Designing a nanobody against the bacteriophage antitermination protein Q

The site on antitermination protein Q from Salmonella enterica posed a problem of mixed chemistry. Its helices and nearby loops placed hydrophobic side chains beside acidic and basic ones. A binder had to cover the greasy surface without burying charges that lacked a partner. None of these nanobodies was made or assayed, so every structure and outcome is a computed prediction.

Target sequence: HTYMNHMLICEYLWLQMHDRLRASRKRITDDMTGNLIALAGIMTWNAGQLMSGKENAEIFAPSYAAQEIGVSDKAWWKSYKKHWKFMYDKCAELDLNALEKLMKKI

Starting nanobody: QVQLVETGGGLVQAGGSLRLSCATSGFIGDIFLSGWYRQAPGKERELVASITALGTKLYADSVKGRFTISRDNAKNTISLEMNSLKPDDTAVYYCNIILLFGPNRNNWGQGTQVTVSS

Predicted complex (target, then binder):
């Protein structure tokens, strides 16, 4: 099977998010850690579906992601939507070549 | 039910060392992230150290070079070796694991007190 290793992509997204939070000097709270890792998992599923080449790949929309992690609409729009977009952009930068290099370094 | 039990806390003089241990049980599947947080009086709980499923270790800047996180999957334990302790390290330390899937992904221990005297 040539598709994404779910754990590797999810770890990649979390490490990118961690570096982003540290660069902004924001404290990494326990609430944010759990919620952001859940978002990374959902985004990882989307990336795997999009990279599978399936014409009818099923992906989660942002509204489903907000419901799945259990945050309020206010918290989603105020805080988590920007993190979702950051993770989306990181996945859009991925290709098989870059992912294989990441897998070899781990 | 997921259970995390911290041990190894106590009173130590500045410059001293402690080793915290966290026994984990009662979960199904792989742990995505294991870590230690701390909360000092009047402050928010902060991440101290974490280790990913693939073995990548991350540390708060304030503890880099002094603290080492490790994981023993055979014994289901997560350890934090703390060296060159400072009074500012005084806090309650909490063990945390995050499972990637399932209804109870984010799990916490009860905490262990670490007190560093000058």
């Amino acid at each position: 099977h040539t598709y994404m290793n779910h754990m590797l992509i999810c770890e990649y997204l979390w490490l990118q998010m961690h570096d982003r939070l540290r660069a902004s000097r924001k404290r990494i709270t326990d609430d944010m850690t759990g919620n952001l890792i859940a978002l990374a998992g959902i985004m990882t599923w989307n990336a795997g579906q999009l990279m599978s080449g399936k014409e009818n790949a099923e992906i989660f929309a942002p509204s489903y992601a907000a419901q799945e992690i259990g945050v309020s609409d206010k918290a989603w729009w105020k805080s988590y939507k920007k993190h979702w977009k950051f993770m989306y952009d990181k996945c859009a930068e991925l290709d098989l070549n870059a992912l294989e290099k990441l897998m070899k370094k781990i | 039910q997921v259970q995390l039990v911290e041990t190894g806390g106590g009173l130590v003089q500045a410059g001293g060392s402690l080793r915290l241990s966290c026994a984990t049980s009662g979960f199904i599947g792989d742990i995505f992230l294991s870590g230690w947080y701390r909360q000092a009086p009047g402050k928010e709980r902060e991440l101290v150290a974490s280790i990913t499923a693939l073995g990548t270790k991350l540390y708060a800047d304030s503890v880099k070079g002094r603290f080492t996180i490790s994981r023993d999957n055979a014994k289901n334990t997560i350890s934090l070796e703390m060296n060159s302790l400072k009074p500012d390290d005084t806090a309650v330390y909490y063990c945390n694991i995050i499972l990637l899937f399932g209804p109870n992904r984010n799990n916490w221990g009860q905490g262990t007190q670490v007190t560093v005297s000058s």

Residues are numbered sequentially along each chain, without an antibody numbering scheme. In each round a script mutated the parent sequence, meaning the best nanobody so far.

Round 1. F32L and L33I in CDR1 came with L58A in CDR2. F32 had packed against target M7, C10, E11, W14 and I37, L33 against target W14 and I37, and L58 against target L15 and H18. With these mutations, the complex was predicted to form less readily. No reliable pose emerged. Shrinking two side chains and reshaping another may have loosened the packing.

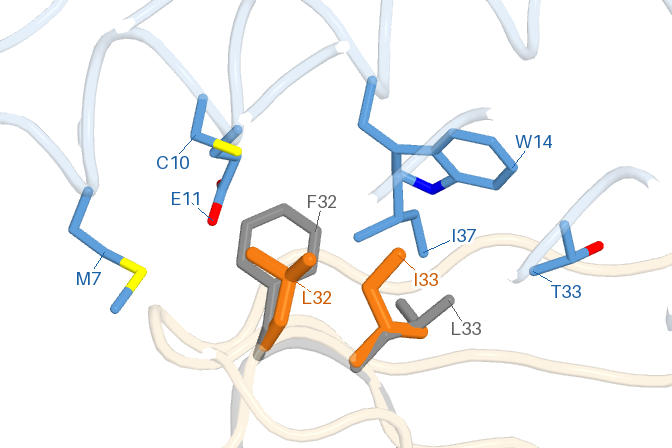
F32L and L33I on the parent's pose near target M7, W14 and I37, with old side chains gray, new ones orange and target residues blue. Here and below, any dashes link polar atoms that lie close in one sampled model; the text counts only contacts that most of the models share.

Round 2. L54N in CDR2 was paired with R105I in CDR3. L54 had rested on target L8 and E11, with a backbone hydrogen bond to the latter, while R105 grazed target A38. In the model, the variant seemed to bind less strongly than the parent sequence. Its placement was uncertain. A polar asparagine may have suited the target's leucine poorly, though either mutation could have been responsible.

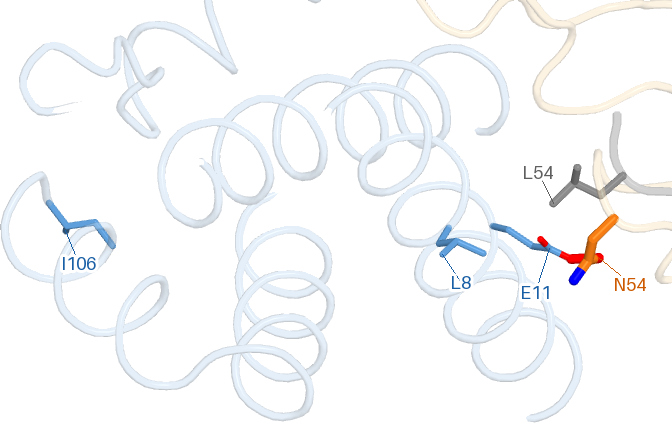
L54N beside target L8, E11 and I106.

Round 3. L100K replaced a CDR3 leucine that lightly touched target M7, C10 and I37. Incorporating it was expected to reduce affinity. The model found no convincing arrangement, perhaps because a charged amine pays to shed water beside nonpolar residues.

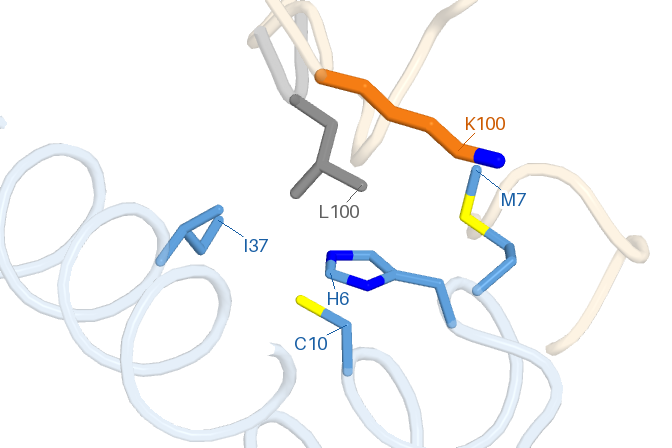
L100K on the parent's pose, near target M7, C10 and I37.

Round 4. I98P, L100M and F101I altered CDR3 together. I98 had packed on target I37, L100 skimmed the patch around target M7, and F101 had no steady partner. The computed effect on binding was unfavorable, and the pose was unresolved. Proline restricts the backbone and might have distorted the loop, but its contribution was not isolated.

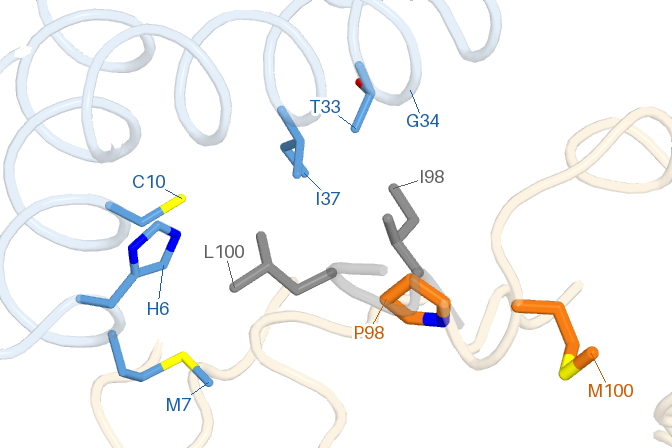
I98P and L100M on the parent's pose, near target M7, C10 and I37.

Round 5. F32N and L100S changed two residues that met target M7, C10 and I37, the first closely and the second faintly. Per the model, they probably lowered affinity. No dependable complex appeared. Small polar side chains presumably covered this hydrophobic surface poorly.

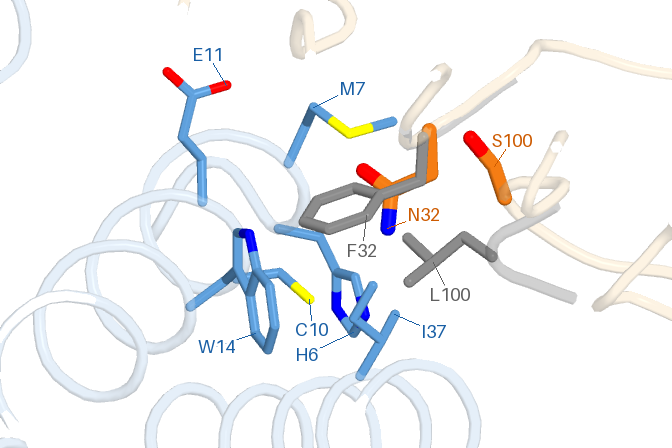
F32N and L100S on the parent's pose, near target M7, C10 and W14.

Round 6. L54W enlarged the residue lying on target L8 and E11. The complex was predicted to form less readily, and the nanobody could not be placed with confidence. Tryptophan is also hydrophobic, so its bulk or shape was the likelier difficulty.

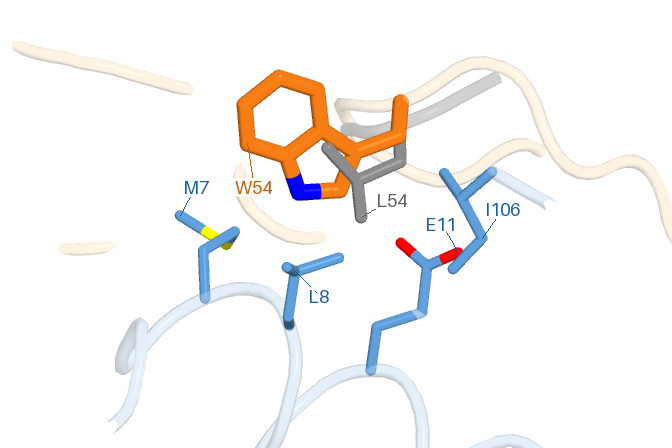
L54W on the parent's pose, near target M7, L8 and E11.

Round 7. F32Y added a hydroxyl to the ring nestled among target M7, C10, E11, W14 and I37. The modelled variant seemed to bind less strongly than the parent sequence. Its pose was doubtful. The hydroxyl may have lacked room or a hydrogen-bonding partner.

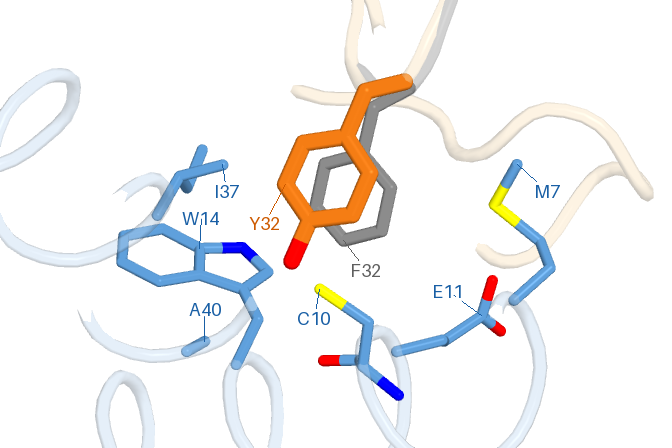
F32Y on the parent's pose, near target C10, W14, I37 and A40.

Round 8. L33F put an aromatic ring where leucine had touched target W14 and I37. Incorporating it was predicted to boost affinity greatly, and the variant became the parent sequence. F33 kept those partners, and its broader face probably covered them better. Elsewhere, L54 reached target M7, F101 packed on target W45, and R105 formed a salt bridge with target E68. L54 lost its backbone hydrogen bond and L58 left target L15, suggesting that the whole interface had shifted a little.

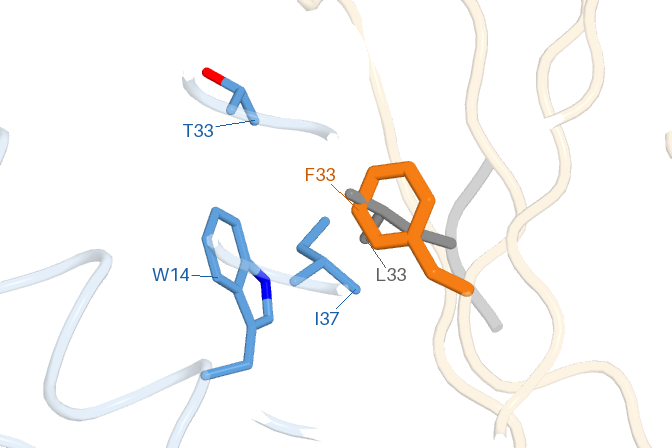
L33F beside target W14, T33 and I37.

Round 9. F33W came with T52S and L54S in CDR2. F33 had lain against target W14 and I37, T52 hydrogen-bonded to target E11, and L54 covered target M7, L8 and E11. The computed effect on binding was strongly unfavorable. No trustworthy pose remained. Tryptophan may have been too large, or the serines may have removed useful packing.

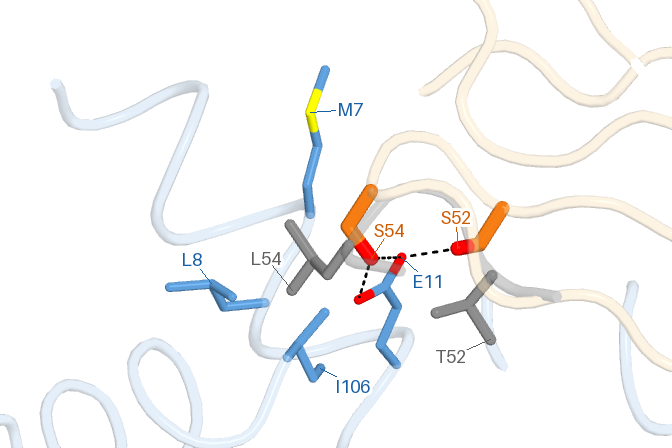
L54S and T52S beside target M7, L8 and E11.

Round 10. L100Y replaced a leucine that now packed on target M7 and C10. Per the model, it probably lowered affinity sharply. The binding geometry was uncertain, and a rigid ring with a polar tip may have fitted this patch badly.

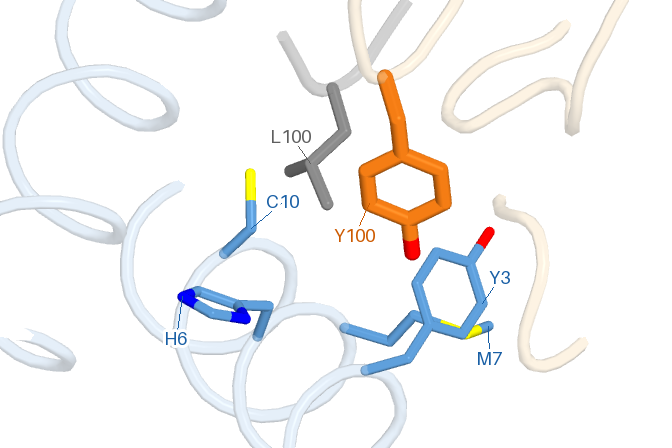
L100Y beside target Y3, H6, M7 and C10.

Round 11. L54S and L100R removed two leucines that flanked target M7. The complex was predicted to form far less readily, with no settled pose. As in earlier rounds, polar or charged groups at these positions seemed ill matched to their nonpolar neighbors.

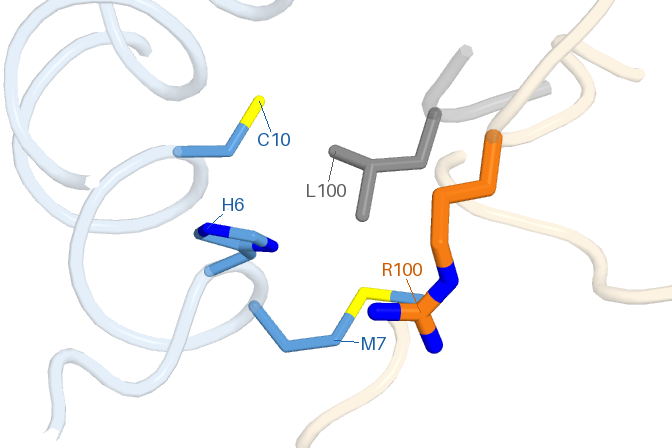
L100R on the parent's pose, near target H6, M7 and C10.

Round 12. I28T in CDR1 and K57P in CDR2 changed residues with no steady target contact. The modelled variant seemed to bind less strongly than the parent sequence. Neither new residue engaged the target, but R105 lost its salt bridge to target E68. The local contacts did not explain this, although altered loop conformations might.

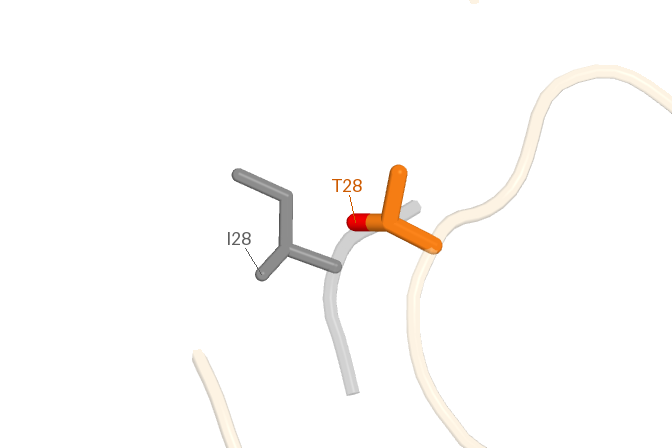
I28T, with no target residue close enough to be drawn.

Round 13. T56I replaced a CDR2 threonine that hydrogen-bonded to target E11 and packed on target L15. Incorporating it was expected to reduce affinity greatly. The model could not position the variant reliably. Isoleucine has no hydroxyl, so the target's carboxylate probably lost a valuable partner.

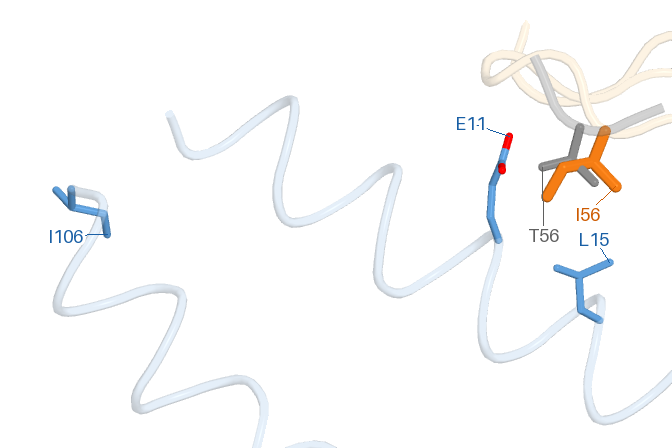
T56I beside target E11, L15 and I106.

Round 14. L58Y, I98F and R105L were introduced together. L58 had touched target H18, I98 had touched target I37, and R105 lay on target A38 while pairing with target E68. The predicted effect on binding was strongly unfavorable, and no credible pose was found. Crowding by the new rings and loss of the charge pair were both plausible causes.

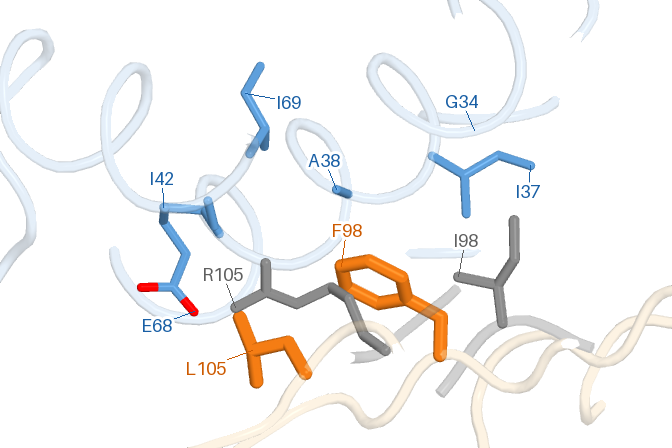
R105L and I98F near target I37, A38 and E68.

Round 15. L54I and L100I exchanged two leucines for their isomer. L54 had packed on target M7, L8 and E11, and L100 on target M7 and C10. Per the model, the pair probably boosted affinity, and both were carried forward. The old partners remained, and I100 also reached target H6. Branching nearer the backbone may have refined the fit while preserving size and hydrophobicity, though neither mutation was tried alone.

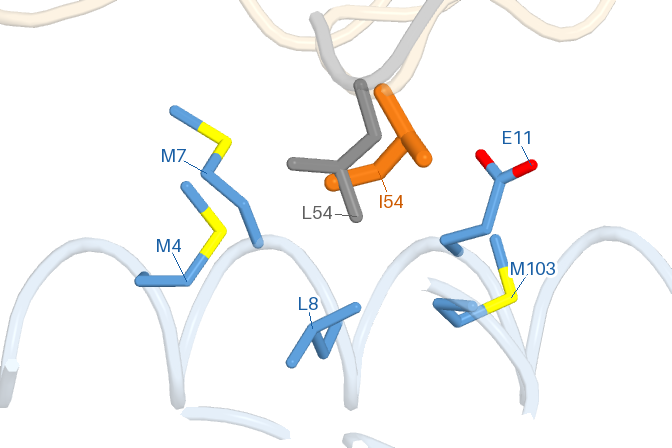
L54I beside target M7, L8 and E11.

Round 16. N104R lengthened a CDR3 residue that had no steady partner. The complex was predicted to form far less readily. R104 found no lasting contact either. Binder E44 gained a salt bridge with target R27, but binder D30, I54 and T56 lost their packing on target M7, L8 and L15, respectively. The arginine may have disturbed the pose without anchoring itself.

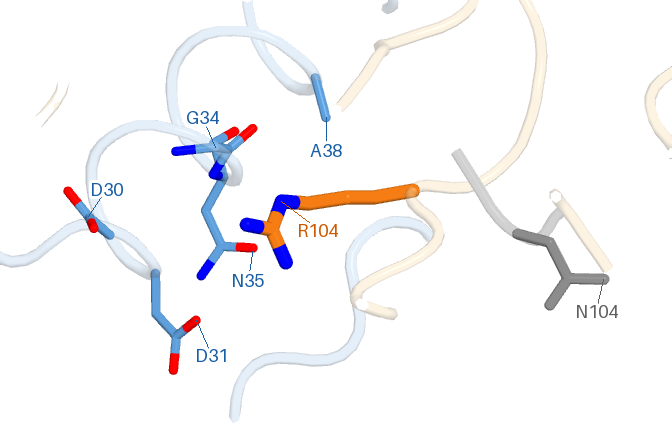
N104R near target D31, G34 and N35, with the parent laid onto the new pose.

Round 17. D30E and F32L altered CDR1, where binder D30 had touched target M7 and F32 filled the space between target M7, W14 and I37. The modelled variant seemed to bind far less strongly than the parent sequence, and its orientation was uncertain. Losing the ring was a likely cause, consistent with every other change at position 32, although D30E may have contributed.

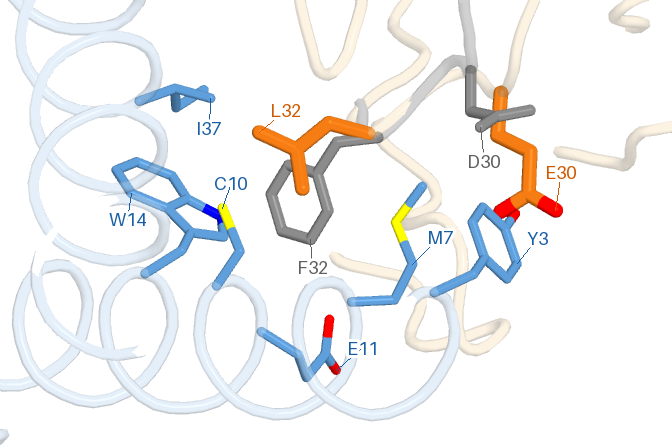
F32L and D30E on the parent's pose, near target Y3, M7 and W14.

Round 18. I98H, L99P and N104R were combined in CDR3. I98 had packed on target G34 and I37, while L99 and N104 had no steady partners. Incorporating them was predicted to boost affinity, giving a new parent sequence. H98 stayed on target I37, which P99 brushed. R104 now lay against target D31 and G34, formed a salt bridge with D31, and hydrogen-bonded to that residue's backbone and to target N35. Binder F33 and Y37 gained packing on target T33, while R105 lost target A38 and E68, and binder K43 approached the like charge of target R27. Since N104R alone had fared badly, H98, P99 or both probably reshaped the loop so that the arginine could reach its partners.

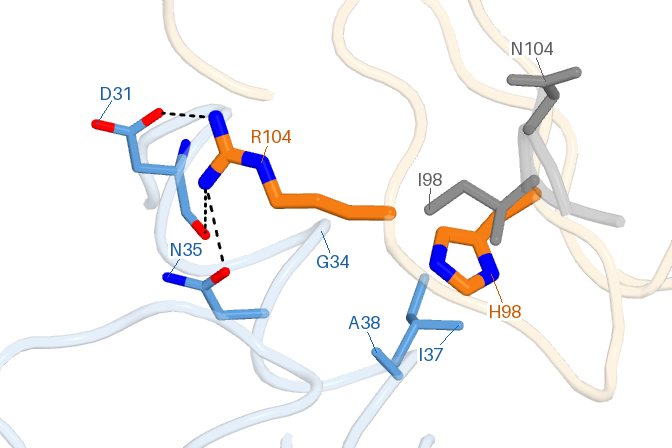
N104R and I98H near target D31, N35 and I37, with the parent laid onto the new pose.

Round 19. I100F and R104S replaced the isoleucine on target H6, M7 and C10 and the arginine held by target D31 and N35. The computed effect on binding was strongly unfavorable. F100 kept the same neighbors, but S104 made no steady contact, and F101 lost its packing on target H6 and G41. Removing the arginine's network probably mattered, and the larger ring may also have displaced F101.

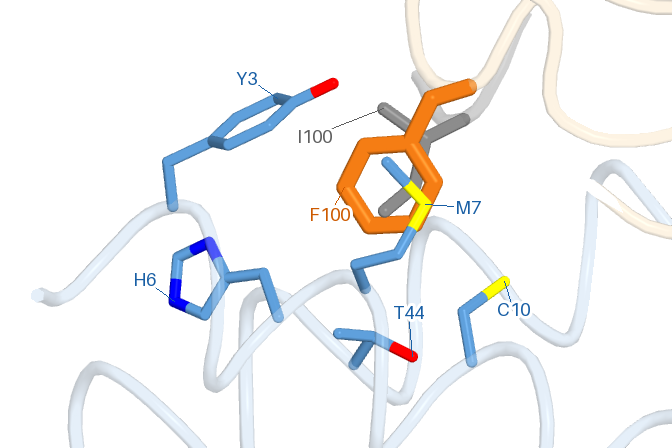
I100F beside target H6, M7 and C10.

The best design was that of round 18, carrying L33F, L54I, I98H, L99P, L100I and N104R. It had a confidently modelled interface and was predicted to bind far better than the starting nanobody.

Final nanobody: QVQLVETGGGLVQAGGSLRLSCATSGFIGDIFFSGWYRQAPGKERELVASITAIGTKLYADSVKGRFTISRDNAKNTISLEMNSLKPDDTAVYYCNIHPIFGPRRNNWGQGTQVTVSS

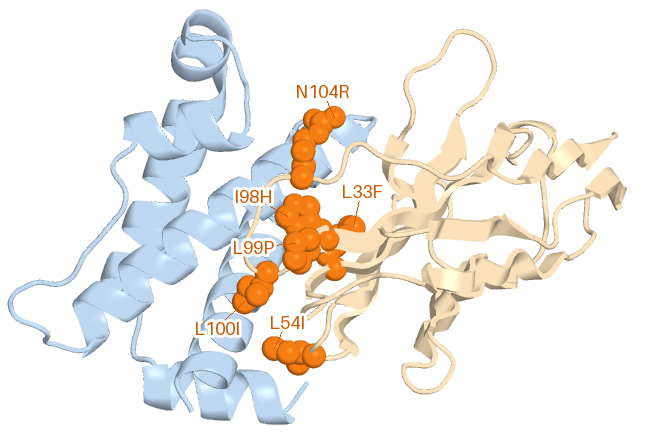
The final complex, with the target pale blue, the binder pale orange and the side chains that differ from the start as orange spheres.

The predictions favored phenylalanine at binder positions 32 and 33, covering target W14 and I37. They favored medium-sized aliphatic residues at 54 and 100, with paired isoleucines around target M7 faring best. Binder T52 and T56 supplied hydrogen bonds to target E11, and F101 lay on target W45. Arginine at 104 suited target D31 and N35, but was favored only alongside H98 and P99. In the final model, framework residues R45, E46 and D61 also formed salt bridges with target D30, R27 and R22, respectively, although no round tested them.

The predictions argued against replacing F32, removing the hydroxyl at 56, or putting polar, charged or bulky aromatic side chains at 54 and 100. Overall, they favored closely fitted hydrophobic side chains, with polar groups placed where the target offered a partner within reach.